User: What chemical problem does the site on this orphan protein from Alteromonadales pose for a nanobody?

Target: METTEITKAQLLALLTSWKLGEIDAEALQNWMVTHYDPPEVKIGTGEAEWTQEAMNIVMNEYEIAKIAKFRLDNAQYAIDFVNCIESNFNQTKHLFIQDGFSD

Starting nanobody: EVQLVESGGGLVQPGGSLRLSCAASGFIVEVYYMSWVRQAPGKGLEWVATISEDGDTTDYVDSVKGRFTISRDNAKKSLYLQMNSLRAEDTAVYYCAAGVIPSRLKDGDFHYRGQGTLVTVSS

Folding the sequences together gives this model.
């Protein structure tokens, strides 16, 4: 396993697997806990600054939030945020933060 | 590489003032809530204050209300804490912290935290 960086494609594939029910929320969080380790594991190398920021936020939030709070039915908000550009960063961030997790 | 670097700490007499600064780099600071938290000698972390991304909303722990003012300058990627009417119980290492959910910052769950600056209030 060559875990020296996490690419945008790898993160999107994991999030898509969760959205489709191929992995559960525990598996999602364990992956985040295992791989979110900057600067030792580089995140989004070569991506735009806004994409790198979105990837960091998504990975941090799934790492630290309680699994019971993860909203599978809104998993697309995480995917959309990782796919953001500068002009929609704030909009996609707010949807992810506000609606990606239950109260 | 993400860095949060605090400065401005020092030794001050009760009733005195200090202004702390935090320089942020390696991330898009203006999309984060920012907080000051502190750790008194031998104690756990205590949340002190939080400021919203645009600076329009602030919140403080009751013990510092009216004495401390949090502010930020996103163009300079900087966070500030103006501390007036300092008391011995304000003695602590003060940390700059960043996150996206303000209630988590109050609970000590940060995306990023600095190394801290020591404030000593002593007669």
């Amino acid at each position: 396993m060559e875990t020296t960086e996490i690419t945008k494609a790898q993160l999107l594939a994991l999030l898509t697997s969760w959205k489709l029910g191929e992995i559960d929320a525990e598996a999602l969080q364990n992956w985040m806990v295992t791989h979110y380790d900057p600067p030792e594991v580089k995140i989004g190398t070569g991506e735009a600054e806004w994409t790198q920021e979105a990837m960091n936020i998504v990975m941090n939030e799934y790492e630290i939030a309680k699994i019971a709070k993860f909203r599978l039915d809104n998993a697309q908000y995480a995917i959309d945020f990782v796919n953001c550009i500068e002009s929609n960063f704030n909009q996609t961030k707010h949807l992810f933060i506000q609606d990606g997790f239950s109260d | 590489e993400v860095q949060l670097v605090e400065s401005g700490g020092g030794l001050v007499q009760p009733g005195g003032s200090l202004r702390l600064s935090c320089a942020a780099s390696g991330f898009i600071v203006e999309v984060y809530y920012m907080s000051w938290v502190r750790q008194a000698p031998g104690k756990g972390l205590e949340w002190v204050a939080t400021i919203s991304e645009d600076g329009d909303t602030t919140d403080y722990v009751d013990s510092v209300k009216g004495r401390f003012t949090i502010s930020r300058d996103n163009a300079k990627k900087s966070l500030y804490l103006q501390m007036n009417s300092l008391r011995a119980e304000d003695t602590a290492v003060y940390y700059c912290a960043a996150g996206v959910i303000p209630s988590r910052l109050k609970d000590g769950d940060f995306h990023y935290r600095g190394q801290g600056t020591l404030v000593t209030v002593s007669s």

Advisor: The largely helical site mixes hydrophobic and charged side chains, so a binder must cover greasy surface while giving nearby charges polar partners. All structures and outcomes here are computed, and only experiments could confirm them. Numbering is sequential along each chain, not an antibody scheme.

User: What do E30R and Y32M do in CDR1? E30 has no steady contact, while Y32 hydrogen-bonds to target E53 and rests against it and I57.

Advisor: The modelled interaction gets much weaker, with no reliable binding geometry. Losing the tyrosine's contacts is a plausible cause, but this trial cannot separate the substitutions.

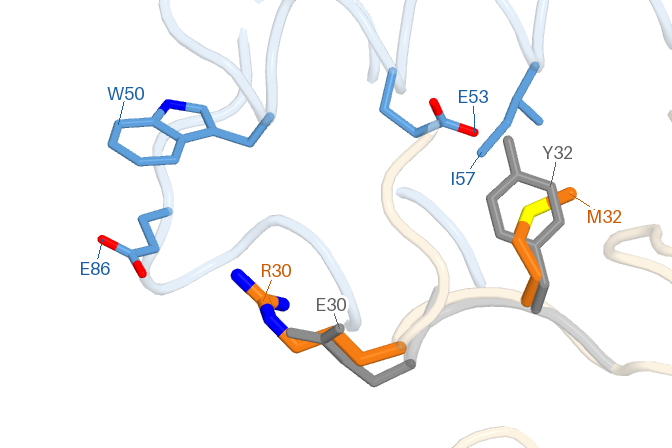
Y32M and E30R near target W50, E53, I57 and E86, with old side chains gray, new ones orange and target residues blue. Only one of the repeated predictions is pictured each time, with dashes for its possible hydrogen bonds; the text follows the consensus of the predictions, so the two can differ.

User: What about Y32I with I101F? In CDR3, I101 lies against target I97.

Advisor: The pair is expected to hurt badly, and the nanobody cannot be confidently placed. Isoleucine lacks tyrosine's ring and hydroxyl, though the bulkier phenylalanine may also contribute.

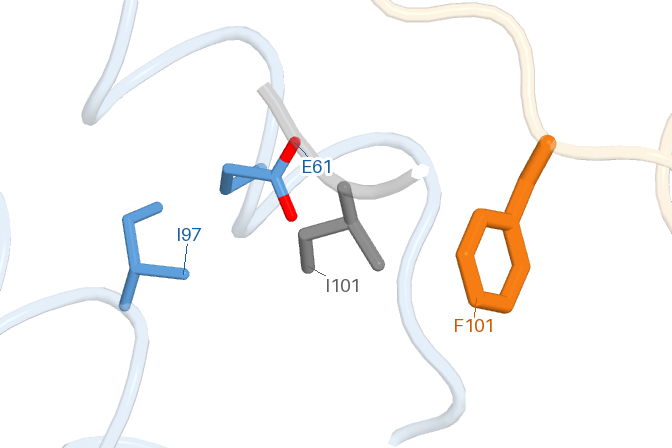
I101F laid onto the earlier design's pose, near target E61 and I97.

User: And Y32F alone, at the same contact with target E53 and I57?

Advisor: The modelled interaction becomes far weaker, leaving no dependable pose. Only the hydroxyl is removed, which suggests that its hydrogen bond to target E53 is crucial.

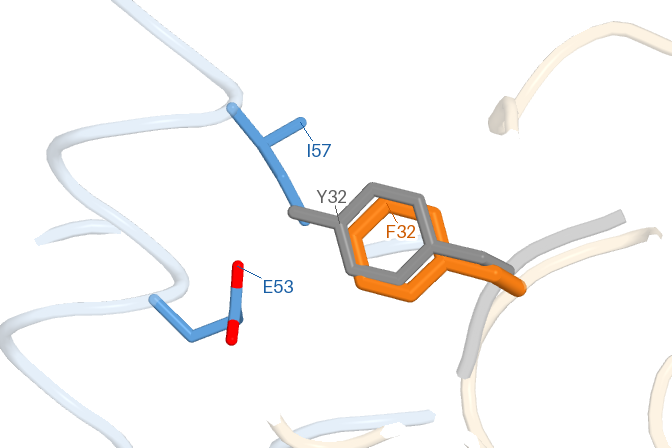
Y32F beside target E53 and I57.

User: How about I101Y with R104K? I101 touches target I97, while R104, also in CDR3, forms a salt bridge with target E61 and contacts I64 and A65.

Advisor: Together they are expected to hurt greatly, and no convincing complex emerges. Lysine keeps the charge but lacks arginine's broad hydrogen-bonding group, and tyrosine may crowd its neighbours. Either could be responsible.

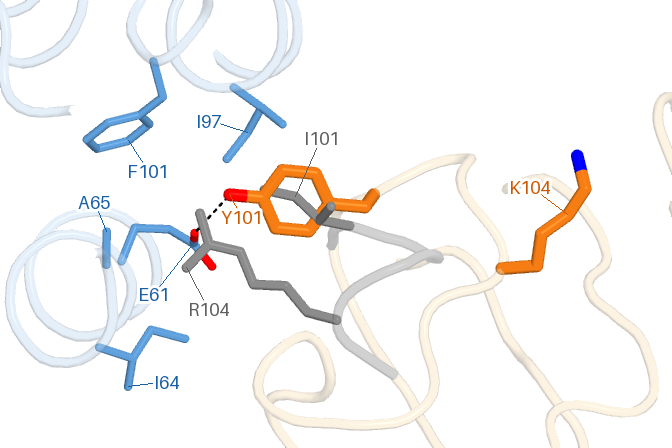
I101Y and R104K near target E61, I64, A65, I97 and F101.

User: What if E30H replaces the noncontacting glutamate and I101N replaces the isoleucine against target I97?

Advisor: The modelled interaction gets stronger, and both enter the working design. H30 grazes target W50, N101 has no steady contact, and R104 loses its packing against target I64 and A65. These contacts do not explain the gain.

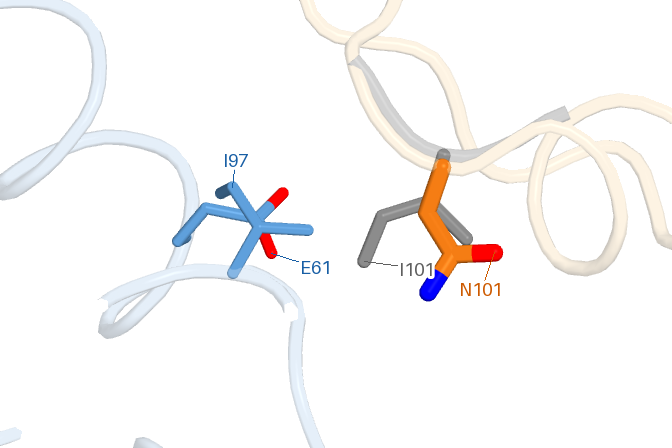
I101N near target E61 and I97.

User: D109 in CDR3 only brushes target I64. What does D109L do?

Advisor: It is expected to help, and joins the working design. Leucine also just brushes I64, but binder R104 regains its packing there. Removing a nearby negative charge may free the arginine to settle against the target.

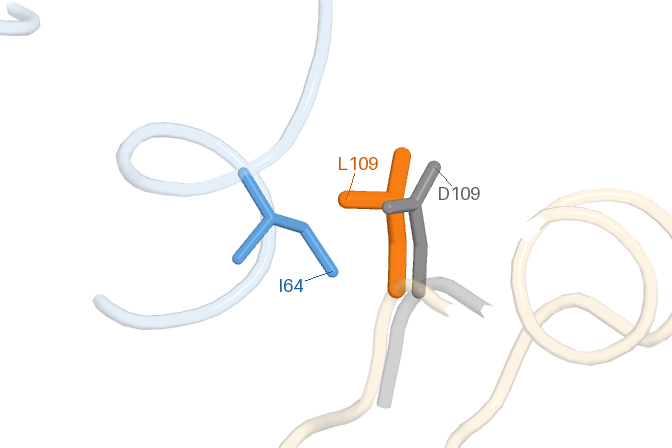
D109L beside target I64.

User: What about Y32A with H111R? Y32 meets target E53 and I57, while H111 in CDR3 sits against target I57, N60 and E61, hydrogen-bonding to E61.

Advisor: The modelled interaction is much weaker than the working design's, with no trustworthy placement. Losing Y32 could suffice, so the arginine's own effect is unknown.

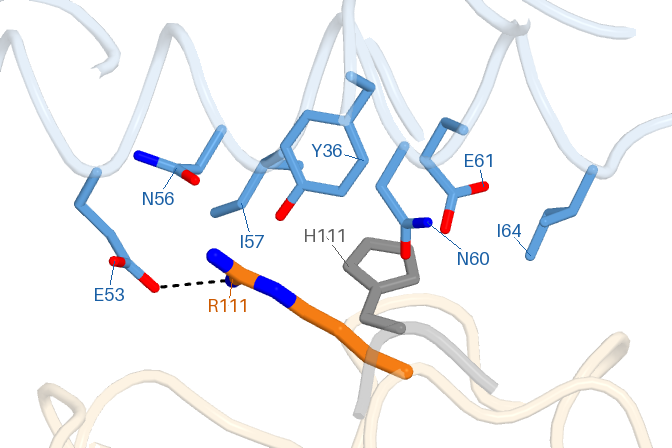
H111R among target Y36, E53, N56, I57, N60, E61 and I64.

User: V100 in CDR3 nestles against target I57, E61 and I97. How does V100Y fare?

Advisor: This substitution is expected to hurt severely, and the binding geometry becomes uncertain. A space that suits valine probably cannot hold an aromatic ring.

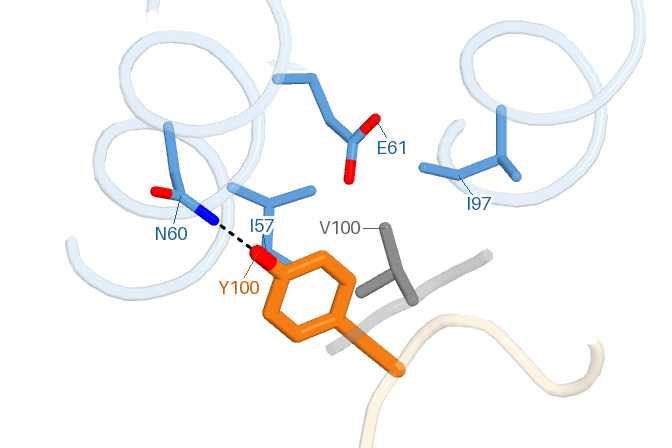
V100Y near target I57, N60, E61 and I97.

User: And V100I with H111Y, where both old residues contact target I57 and E61?

Advisor: The modelled interaction gets weaker. Y111 keeps histidine's contacts, reaches target I64 and hydrogen-bonds to the backbone of I57. Binder I100 touches target I57 and I97 but loses E61, a change in fit that may outweigh the added contacts.

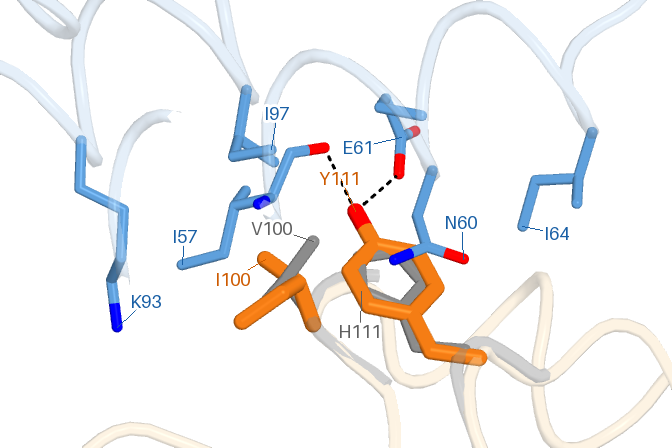
H111Y and V100I near target I57, N60, E61, I64, K93 and I97.

User: F27 in CDR1 makes glancing contact with target E53. What does F27M change?

Advisor: The predicted interaction stays about the same, so the working design keeps F27. Methionine touches target E53 just as lightly, suggesting that the ring contributes little.

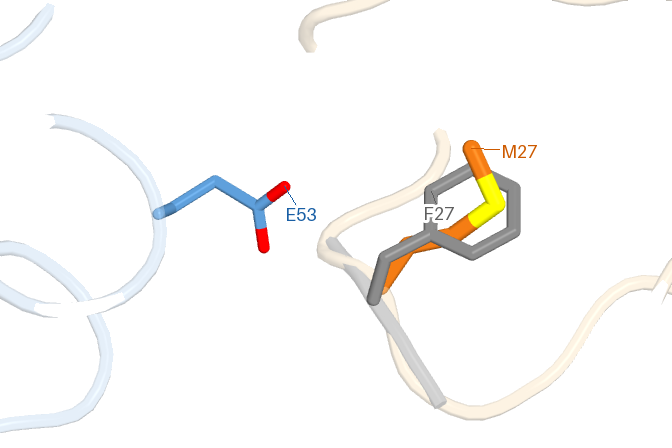
F27M beside target E53.

User: What about Y32T with L109I? Y32 engages target E53 and I57, and L109 skims target I64.

Advisor: The modelled interaction weakens sharply, and no reliable pose remains. Threonine has a hydroxyl but is probably too short to reach target E53 as tyrosine does. The effect of L109I is not isolated.

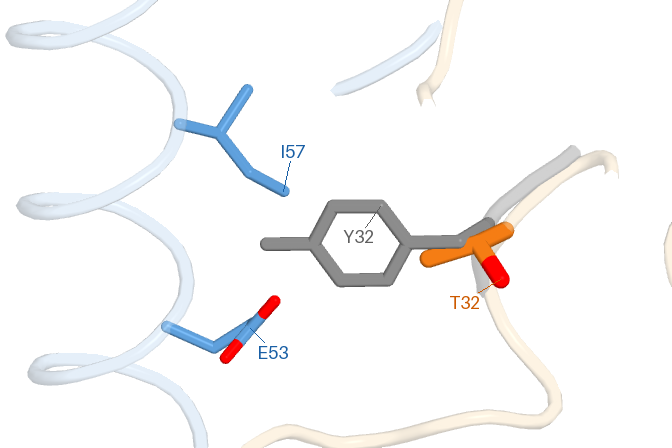
Y32T near target E53 and I57.

User: What does V100I do alone, where valine meets target I57, E61 and I97?

Advisor: It is expected to hurt. Isoleucine again keeps target I57 and I97 but loses E61, so even one extra carbon seems to disturb the fit, though less than tyrosine's ring does.

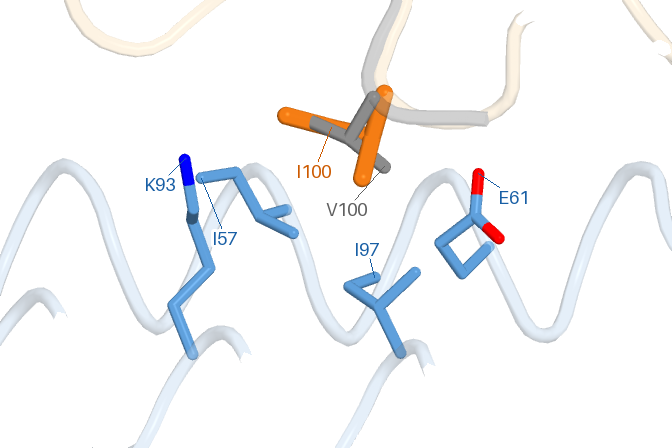
V100I near target I57, E61, K93 and I97.

User: V31 in CDR1 rests on target F89 and makes a backbone hydrogen bond to K93. How does V31Y fare?

Advisor: The modelled interaction gets far weaker. Y31 retains those contacts and adds target E53, and binder N101 now meets target I97, but binder I28 loses target W50. The larger ring may push CDR1 out of position.

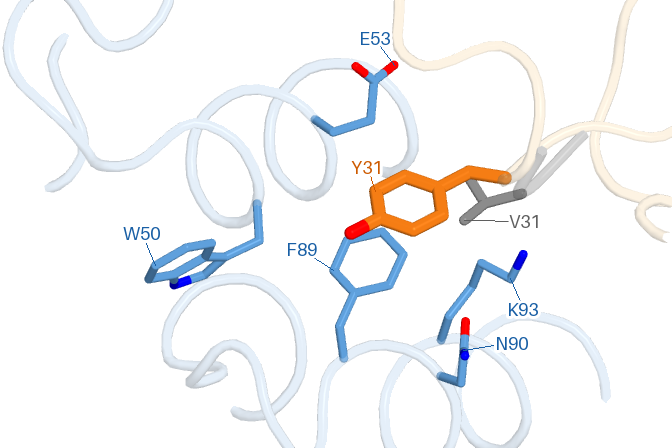
V31Y among target W50, E53, F89, N90 and K93.

User: And F27L with S103R? F27 grazes target E53, and S103 in CDR3 has no consistent partner.

Advisor: These are expected to help, and the working design takes both. L27 still grazes target E53, while binder R103 hydrogen-bonds to the backbone of target D103. Binder R104 gains a salt bridge to that aspartate, and binder Y112 a hydrogen bond to target N60. These polar links may explain the gain, though neither substitution is tested alone.

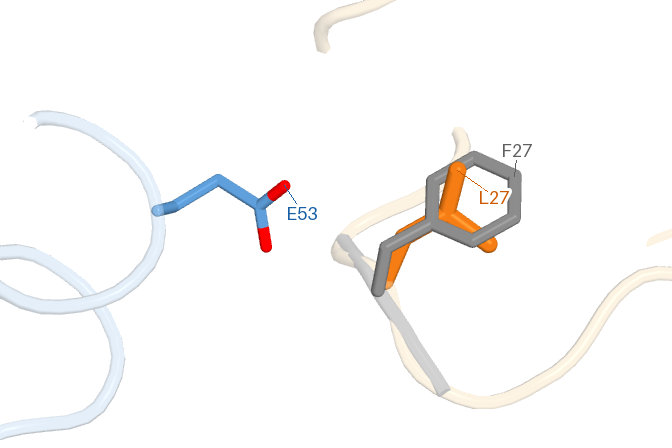
F27L beside target E53.

User: What about V31W with R104G? V31 contacts target F89 and K93, while R104 now pairs with target E61 and D103 and lies along I64 and A65.

Advisor: A much weaker modelled interaction results, with no clear placement. Tryptophan may crowd CDR1, and glycine removes the arginine's salt bridges and packing, so either could be costly.

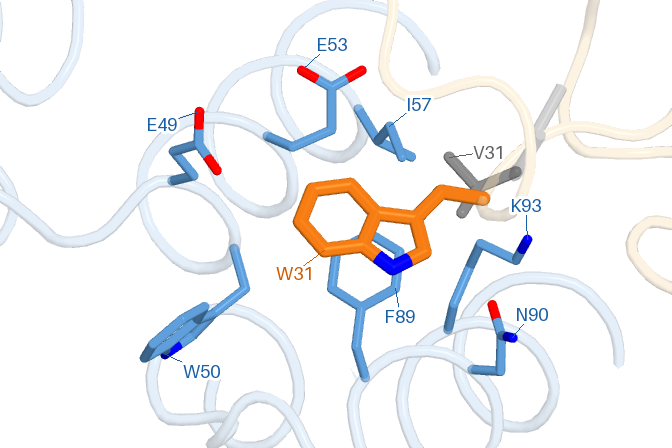
V31W near target E49, W50, E53, I57, F89, N90 and K93.

User: What do H30S and E53D do on the binder? H30 lightly touches target W50, and the binder's own E53, in CDR2, forms a salt bridge with target K93.

Advisor: The predicted interaction is essentially unchanged, and neither is carried forward. S30 has no steady contact, while D53 keeps the salt bridge, suggesting that a shorter acid suffices.

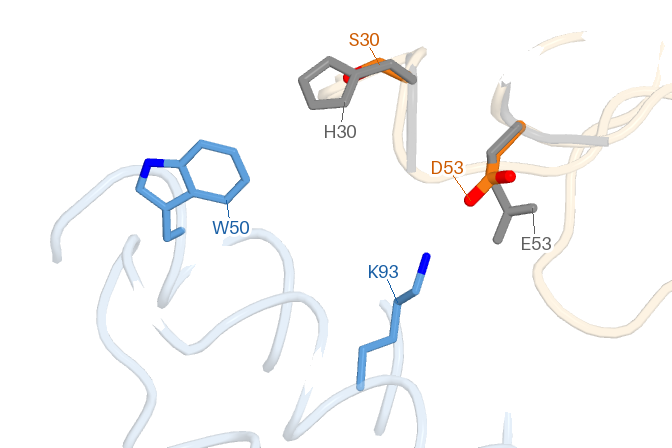
Binder E53D and H30S near target W50 and K93.

User: Which design comes out best overall?

Advisor: The working design carrying F27L, E30H, I101N, S103R and D109L has a confidently predicted interface and a far stronger modelled interaction than the start.

Its sequence: EVQLVESGGGLVQPGGSLRLSCAASGLIVHVYYMSWVRQAPGKGLEWVATISEDGDTTDYVDSVKGRFTISRDNAKKSLYLQMNSLRAEDTAVYYCAAGVNPRRLKDGLFHYRGQGTLVTVSS

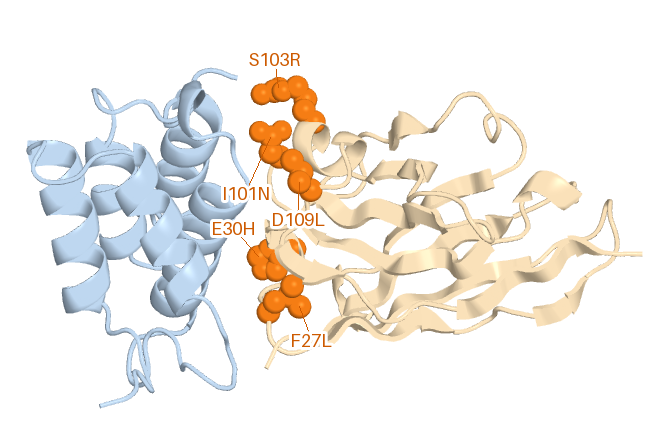
The whole final complex, with the target pale blue, the binder pale orange and side chains that differ from the start as orange spheres.

User: What does this target want from a binder?

Advisor: The predictions favor a closely fitted hydrophobic centre with polar partners for the surrounding charges. In CDR1, that means I28 against target E49, W50 and E53, a compact V31 against target F89, and Y32 offering its hydroxyl to target E53. In CDR2, either acid at position 53 can pair with target K93.

In CDR3, they favor a small V100 against target I57, E61 and I97, H111 hydrogen-bonding to target E61, and R104 bridging target E61 and D103. Leucine is preferred to aspartate at binder position 109, while N101 and R103 are supported only as parts of paired substitutions. They disfavor replacing Y32 or enlarging V31 or V100, even when a larger side chain adds contacts.